The target is a YbjN domain-containing protein from Pseudomonadota.

Target sequence: MTNLASEDPVAALHNPLDLLEQLVAEQDWAYDRISDDEVSAVVPGSWCEYQLRFFWREEESVLQVACAFDMRVPDAKRGVIYETLGLINERMWMGHFELWSEDGTVLFRHASFLDEDVSGMSLNHAELLIQCAISECERLYPVFQFVLWAGKKPGEALESALLETAGEA

Starting binder sequence: GDEDEDEEEEERERLRRLMEEIYELFKEQERKLRERIEREGGGGPDEEDLELMEYFERQFEHLEKRLEEFEQ

This is the structural model for those sequences.
């Protein structure tokens, strides 16, 4: 039997969480490799500590990232938050924000297939996935603050938090 | 190059101004919450009010630290 593993640049069947765990560890974030299928990390962000989690479903070759805020949406404000989510998500290129109804947590979530015919996840892909999840949380967290605590309507909140480009730049 | 550095500084300043705006809005909302609780009296703040006050305390501490970092 030929040993092909010694000749490949990236070994097939790598668990993508191994690479993601390494990248998280390199950031000195508190993290836990909960199982073969889950990694969790605490990200010190501009607005709060985000809870970054990765889930791996080997049978489907699906990787999912979730990045949760530290806020809890009051029951009375769920309706306006659903409207806010609608406006936010229509503007998103990838991933989405959602409200976890059991505890009022707001989070970013994205899932993607990994190609089984190519060895594992590339370093660049892993780095981009981490950075995108965090970047979207950084960008959109203040929208929820404006809606929840400043009493702004969802459209106004988006303008206050996102539309800093005057057009006179 | 130079354009990239200008964009980074503009984004840093935008973030600082946004944090200052959020901080001031939280101060006003916390003041309004305390006044509502005192005006209505009764049994004092309920669990949701206490959770909101606790969240405001965490955010004030966090934002003050971040804003101090901008001054350095």
């Amino acid at each position: 039997m030929t040993n092909l593993a010694s000749e490949d640049p990236v070994a097939a069947l790598h668990n993508p969480l191994d690479l993601l765990e390494q990248l998280v560890a390199e950031q000195d974030w508190a993290y836990d490799r909960i199982s073969d299928d889950e990694v969790s990390a605490v990200v010190p962000g501009s607005w709060c500590e985000y809870q970054l989690r990765f889930f791996w479903r080997e049978e489907e070759s699906v990787l999912q990232v979730a990045c949760a805020f530290d806020m809890r949406v009051p029951d009375a404000k769920r309706g306006v938050i659903y409207e806010t989510l609608g406006l936010i998500n229509e503007r998103m290129w990838m991933g989405h924000f959602e409200l976890w109804s059991e505890d009022g947590t707001v989070l970013f979530r994205h899932a993607s297939f990994l190609d089984e015919d190519v060895s594992g996840m590339s370093l660049n892909h892993a780095e981009l996935l981490i950075q995108c999840a965090i970047s979207e949380c950084e960008r959109l967290y203040p929208v929820f603050q404006f809606v929840l605590w400043a009493g702004k309507k969802p459209g106004e909140a988006l303008e206050s938090a996102l539309l800093e480009t005057a057009g006179e730049a | 190059g130079d354009e990239d550095e200008d964009e980074e500084e503009e984004e840093r300043e935008r973030l600082r101004r946004l944090m200052e705006e959020i901080y001031e809005l939280f101060k006003e909302q916390e003041r309004k919450l305390r006044e509502r609780i005192e005006r209505e009296g009764g049994g004092g703040p309920d669990e949701e009010d206490l959770e909101l006050m606790e969240y405001f305390e965490r955010q004030f501490e966090h934002l003050e630290k971040r804003l101090e970092e901008f001054e350095q």

All structures and binding effects described here are computed, and none has been measured.

## Step 1: H62Y

Relative to the starting design, H62Y is predicted to make the minibinder a better binder of the target. His62, on the binder's second helix, hydrogen bonds to the backbone of the target's Gly45 and Ser46 and rests against Trp47 and Cys48 in the same loop. Tyr62 bonds to the backbone of Gly45 and Cys48, and its packing extends to Gly45 and Glu49. The larger ring probably helps by covering more of the loop while still offering it a hydrogen-bond donor. This variant becomes the incumbent, the best design so far, on which further mutations are made.

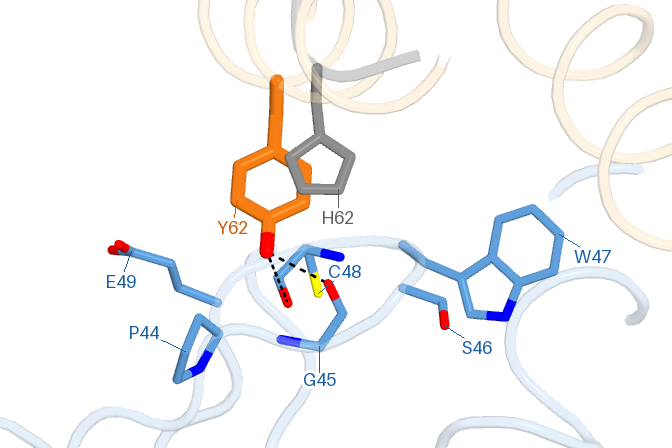
H62Y beside target residues Pro44 to Glu49, with the old side chain in gray, the new one in orange and the target's residues in blue. Throughout, dashed lines are the polar contacts of just the one model drawn; the discussion ignores those that don't recur across predictions.

## Step 2: Y62F

With Y62F, the modelled association of the binder with the target seems to deteriorate sharply. Phe62 still lies against the target's Trp47 and Cys48, but it forms no hydrogen bond to the loop and loses touch with Gly45 and Glu49. A salt bridge between binder Arg58 and target Asp70 also disappears. Since phenylalanine differs from tyrosine only in lacking the hydroxyl, the polar attachment to the backbone appears essential here. Tyr62 is retained.

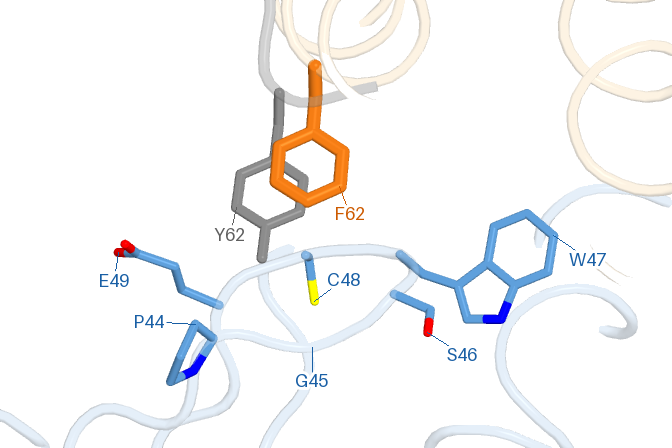
Y62F and the target segment from Pro44 to Glu49.

## Step 3: Y55H and R58H

The predicted affinity of the variant carrying Y55H and R58H probably stays level with the incumbent's. On the binder's second helix, Tyr55 lies against the target's Met71 and Trp149 and hydrogen bonds to Gln145, whereas His55 keeps only Met71. His58 merely grazes target Asp70, the salt-bridge partner of Arg58. The lost contacts may be dispensable, although the paired mutations could mask each other's effects. Neither is carried forward.

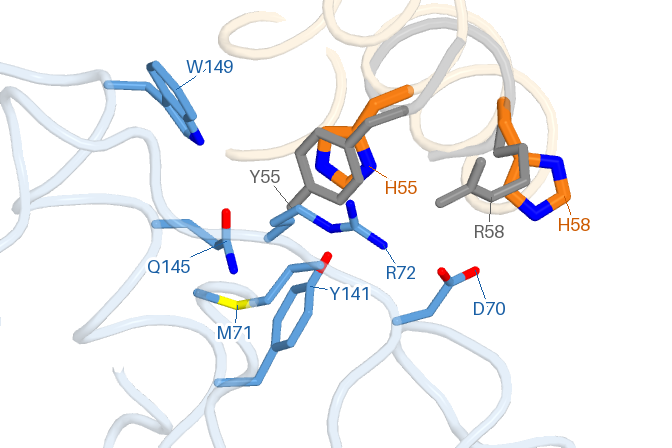
Y55H and R58H with target residues Asp70, Met71, Arg72, Tyr141, Gln145 and Trp149.

## Step 4: F26M

F26M brings no appreciable change in predicted binding. Phe26, on the binder's first helix, sits against Gln145 and Trp149 of a target helix, and Met26 touches only Trp149. Elsewhere, binder Glu48 gains contact with target Pro74 and Asp75. A flexible nonpolar side chain apparently serves as well as the aromatic ring, and the incumbent stands.

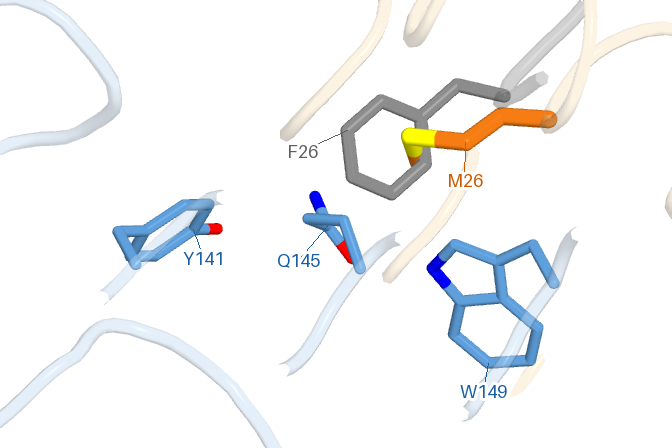
F26M near the target's Tyr141, Gln145 and Trp149.

## Step 5: Y55E

Binding is computed for Y55E, which hurts it severely. Glu55 gives up the tyrosine's packing on target Met71 and Trp149 and its hydrogen bond to Gln145, and only brushes Asp70, Met71 and Arg72. Histidine, tolerated in step 3, also lost Trp149 and Gln145 but stayed against Met71. The likelier causes are therefore the loss of a ring to cover Met71 and the arrival of a negative charge near Asp70. The binder keeps Tyr55.

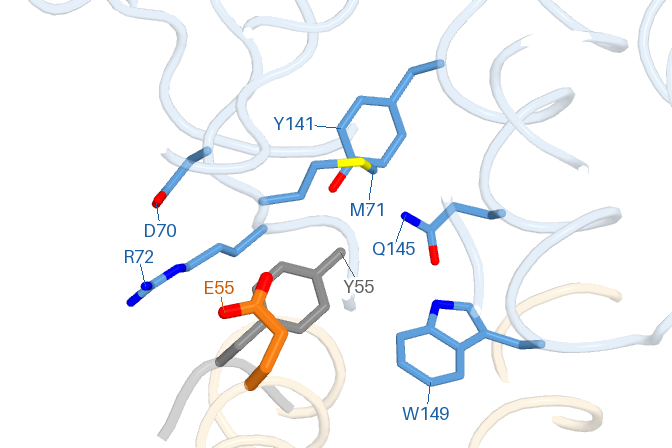
Y55E among target residues Asp70, Met71, Arg72, Tyr141, Gln145 and Trp149.

## Step 6: F26Y and L63E

Relative to the incumbent, F26Y and L63E together make a poorer predicted binder. Tyr26 preserves the packing on target Gln145 and Trp149 and adds hydrogen bonds to Tyr141 and Gln145. On the second helix, Leu63 rests on target Trp47, whereas Glu63 makes only glancing contact with it and with Ser46. Replacing a nonpolar neighbour of the indole with a carboxylate is a plausible cost, but neither mutation is tested alone. Both are discarded.

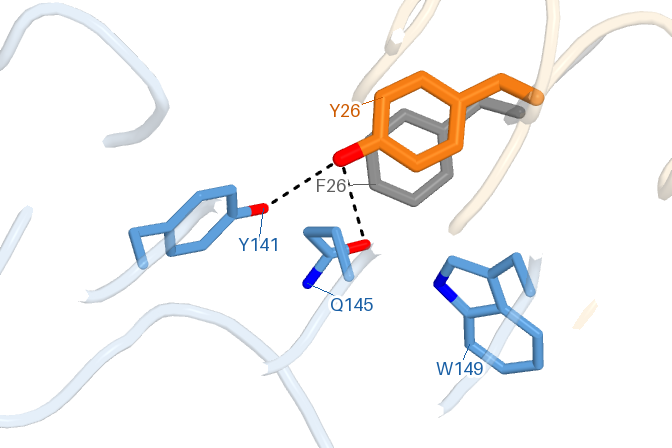
F26Y with the target's Tyr141, Gln145 and Trp149.

## Step 7: E48D

With E48D, the computed association seems to weaken. Glu48, on the binder's second helix, is only just within reach of target Pro74, while the shorter Asp48 forms a salt bridge with Arg72. The contacts do not explain the decline. In general, exposed salt bridges contribute little and aspartate is less suited to a helix than glutamate, either of which may be relevant. Glu48 stays.

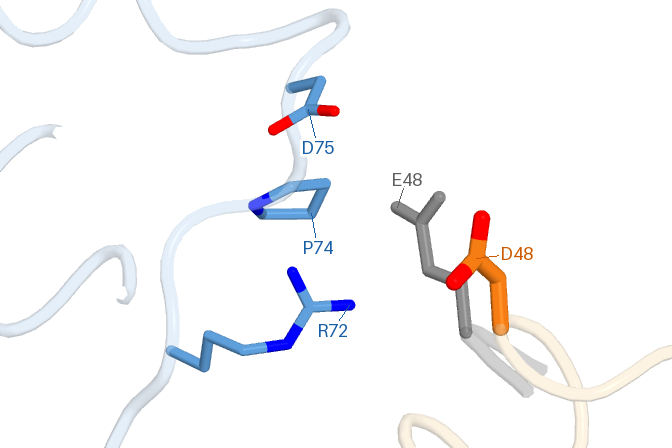
E48D beside target residues Arg72, Pro74 and Asp75.

## Step 8: E21F and Q59F

With E21F and Q59F, the predicted affinity probably sinks far below the incumbent's. Phe21, on the first helix, touches target Phe146 just as Glu21 does. On the second helix, Gln59 hydrogen bonds to the target's Trp47 backbone and to Tyr141, whereas Phe59 simply leans on Tyr141. The rigid ring may be too bulky for the space between the target's loop and helix, though the penalty cannot be assigned to either mutation alone. The incumbent is unchanged.

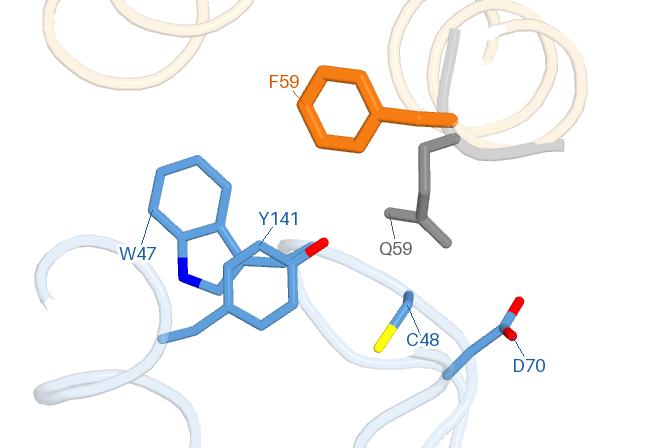
Q59F with target residues Trp47, Cys48, Asp70 and Tyr141.

## Step 9: R14H and F26N

R14H with F26N gives a better binder in the prediction. His14, on the first helix, lies against target Leu163 as Arg14 does. Asn26 exchanges the phenylalanine's packing on target Gln145 and Trp149 for a hydrogen bond to Gln145. Binder Glu48 also gains contact with target Pro74 and Asp75, although the same shift brought no benefit in step 4. A small amide may complement Gln145 well, but the credit belongs to the pair of mutations, and both enter the incumbent.

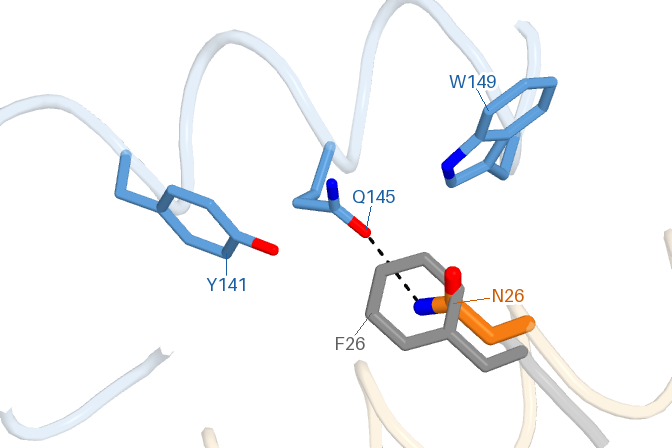
F26N next to the target's Tyr141, Gln145 and Trp149.

## Step 10: I22E

Binding is modelled for I22E, which impairs it greatly. Ile22, on the binder's first helix, nestles among the target's Trp47, Pro142 and Gln145. Glu22 loses Pro142, and the hydrogen bond from binder Asn26 to Gln145 breaks. A carboxylate in this largely nonpolar recess probably sheds its water without finding a compensating partner. Ile22 is retained.

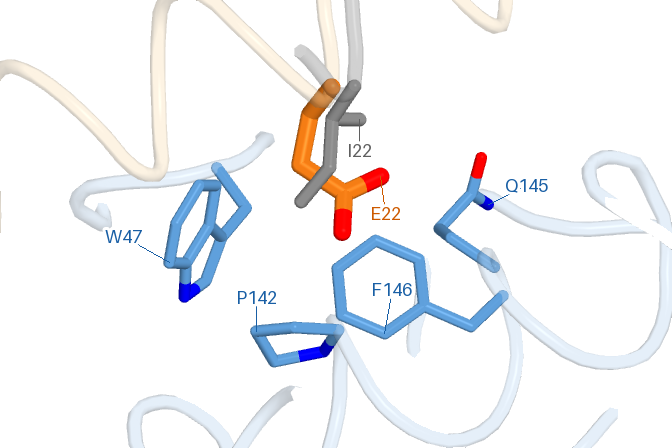
I22E among target residues Trp47, Pro142, Gln145 and Phe146.

## Step 11: E10R

Relative to the incumbent, E10R yields an equivalent predicted binder. Glu10, early in the binder's first helix, has no persistent contact with the target, and Arg10 only skims target Glu168. The position seems too peripheral for a charge reversal to matter, and the mutation is not adopted.

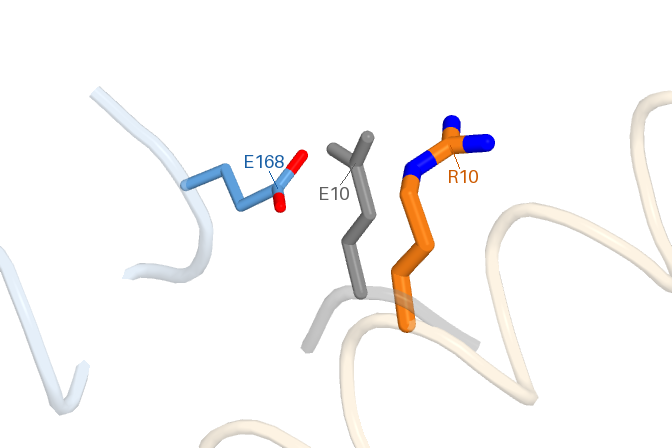
E10R and the target's Glu168.

## Step 12: I22V

With I22V, the modelled association seems to hold. Val22 remains against target Trp47 and Gln145 but no longer reaches Pro142, and binder Leu18 picks up target Ala161. Because glutamate also lost Pro142, its penalty more likely reflects charge than that missing contact. A slightly smaller branched hydrophobe appears sufficient, but with no gain the incumbent keeps Ile22.

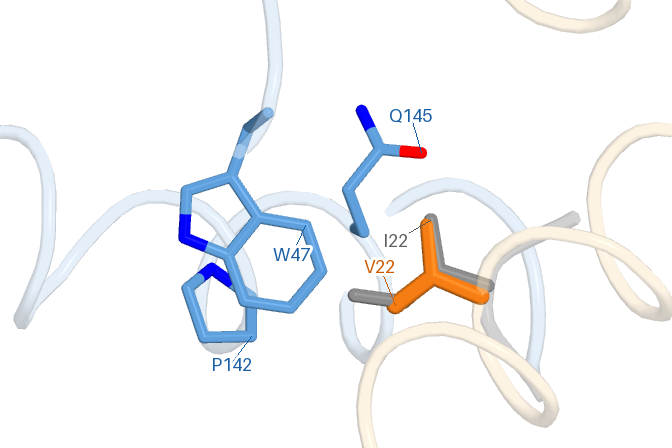
I22V with target residues Trp47, Pro142 and Gln145.

## Step 13: I22Y

The I22Y variant's computed affinity probably falls well below the incumbent's. Tyr22 keeps the isoleucine's partners on the target, adds Phe146 and hydrogen bonds to the backbone of Pro142. However, binder Asn26 again loses its bond to target Gln145. The large ring may crowd the recess and unsettle its neighbours, so that a wider set of contacts conceals a poorer fit. Ile22 remains.

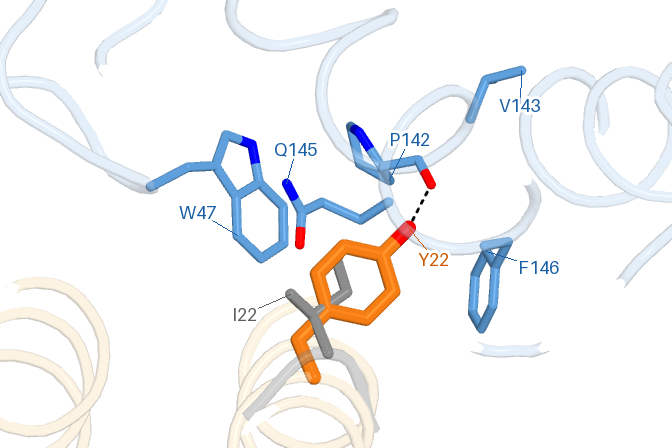
I22Y surrounded by the target's Trp47, Pro142, Val143, Gln145 and Phe146.

## Step 14: R66N

R66N leaves predicted binding essentially unchanged. Arg66, late in the binder's second helix, hydrogen bonds to the backbone of target Gly45, and Asn66 bonds to that of Ser46 instead. The loop seems to accept either donor, with no evident need for a positive charge. The incumbent keeps Arg66.

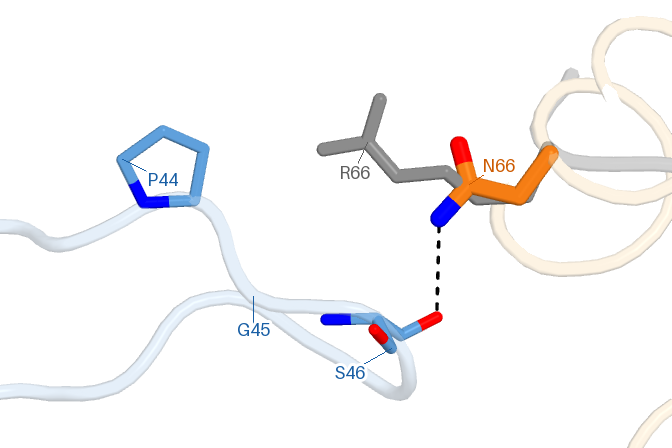
R66N beside target residues Pro44, Gly45 and Ser46.

## Step 15: Y62E

Binding is computed for Y62E, which weakens it drastically. No reliable bound arrangement emerges, so there are no new contacts to compare with those of Tyr62 along the target's Gly45 to Glu49. A charged glutamate cannot donate a hydrogen bond to backbone carbonyls, and it may also be repelled by target Glu49. Tyr62 stays.

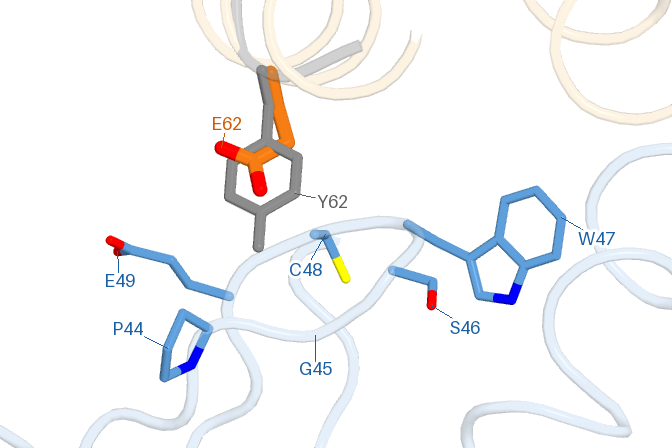
Y62E, laid onto the earlier design's pose, with target residues Pro44 to Glu49.

## Step 16: Y62Q

Relative to the incumbent, Y62Q is expected to make an equally good binder. Gln62 hydrogen bonds to the backbone of target Gly45 and Ser46 and lies against Trp47 and Cys48, and binder Gln59 gains packing on target Tyr141. Glutamine resembles glutamate in shape but is neutral and can donate hydrogen bonds, which suggests that a donor matters more here than a ring. The original histidine made similar contacts yet trailed tyrosine in an earlier background, so finer differences remain unexplained. Tyr62 is kept.

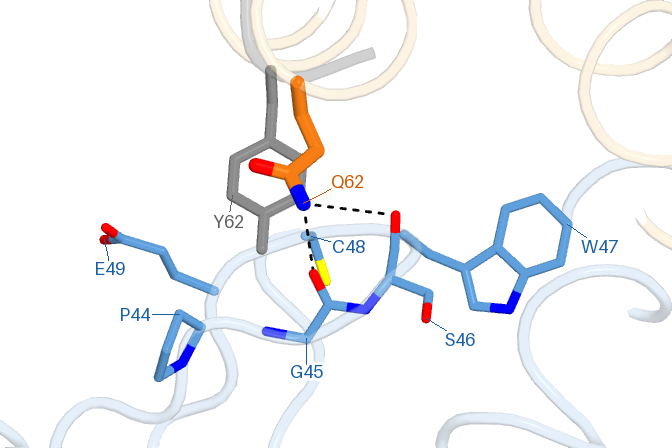
Y62Q against the target segment from Pro44 to Glu49.

## Step 17: Q59V

With Q59V, the predicted association seems to improve. Val59 gives up the glutamine's hydrogen bonds to the target's Trp47 backbone and Tyr141 and makes no lasting contact of its own. Binder Tyr55 also loses its bond to Tyr141. The contacts do not account for the gain. A compact side chain may avoid the cost of confining a polar amide, as well as the crowding suspected for phenylalanine. This variant becomes the incumbent.

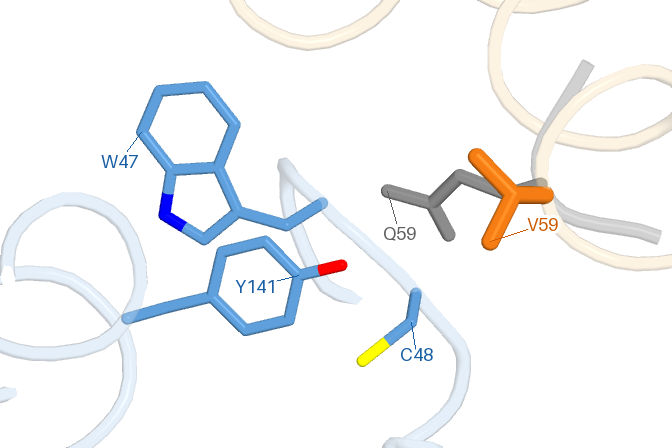
Q59V with the target's Trp47, Cys48 and Tyr141.

## The resulting design

The best design overall carries R14H, F26N, Q59V and H62Y. It is predicted to bind far better than the starting design, and its interface is modelled with confidence.

Final binder sequence: GDEDEDEEEEEREHLRRLMEEIYELNKEQERKLRERIEREGGGGPDEEDLELMEYFERVFEYLEKRLEEFEQ

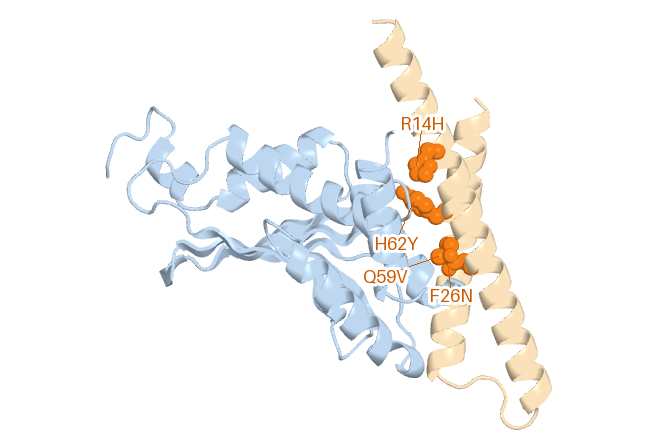
The whole final complex, with the target in pale blue, the binder in pale orange and the side chains that differ from the start as orange spheres.

The predictions favor a binder that covers the target's Trp47 and the helical face bearing Pro142, Phe146 and Trp149 with nonpolar side chains. Binder Leu15, Leu18, Met19, Ile22 and Leu63 surround Trp47, while Leu25, Tyr55 and Phe56 meet Trp149, although most of these positions are never varied. Position 22 does best with a compact branched hydrophobe, isoleucine or valine, and position 55 appears to need a ring against target Met71.

Along the target loop from Gly45 to Cys48, the predictions favor a neutral hydrogen-bond donor at binder position 62, either tyrosine or glutamine. Position 59 fares best with the small valine. Asn26, bonded to target Gln145 and Trp149 in the final model, and His14, bonded there to Glu164, are supported only as a pair, while positions 10 and 66 tolerate the substitutions tried.

The changes to avoid, by these predictions, are glutamate at binder positions 22, 55 and 62, tyrosine at 22, phenylalanine at 62 and aspartate at 48. Glu63 and the phenylalanines at 21 and 59 are suspect but untested singly. Throughout, the size, charge and hydrogen-bonding character of a side chain are better guides to predicted binding than the mere addition of contacts.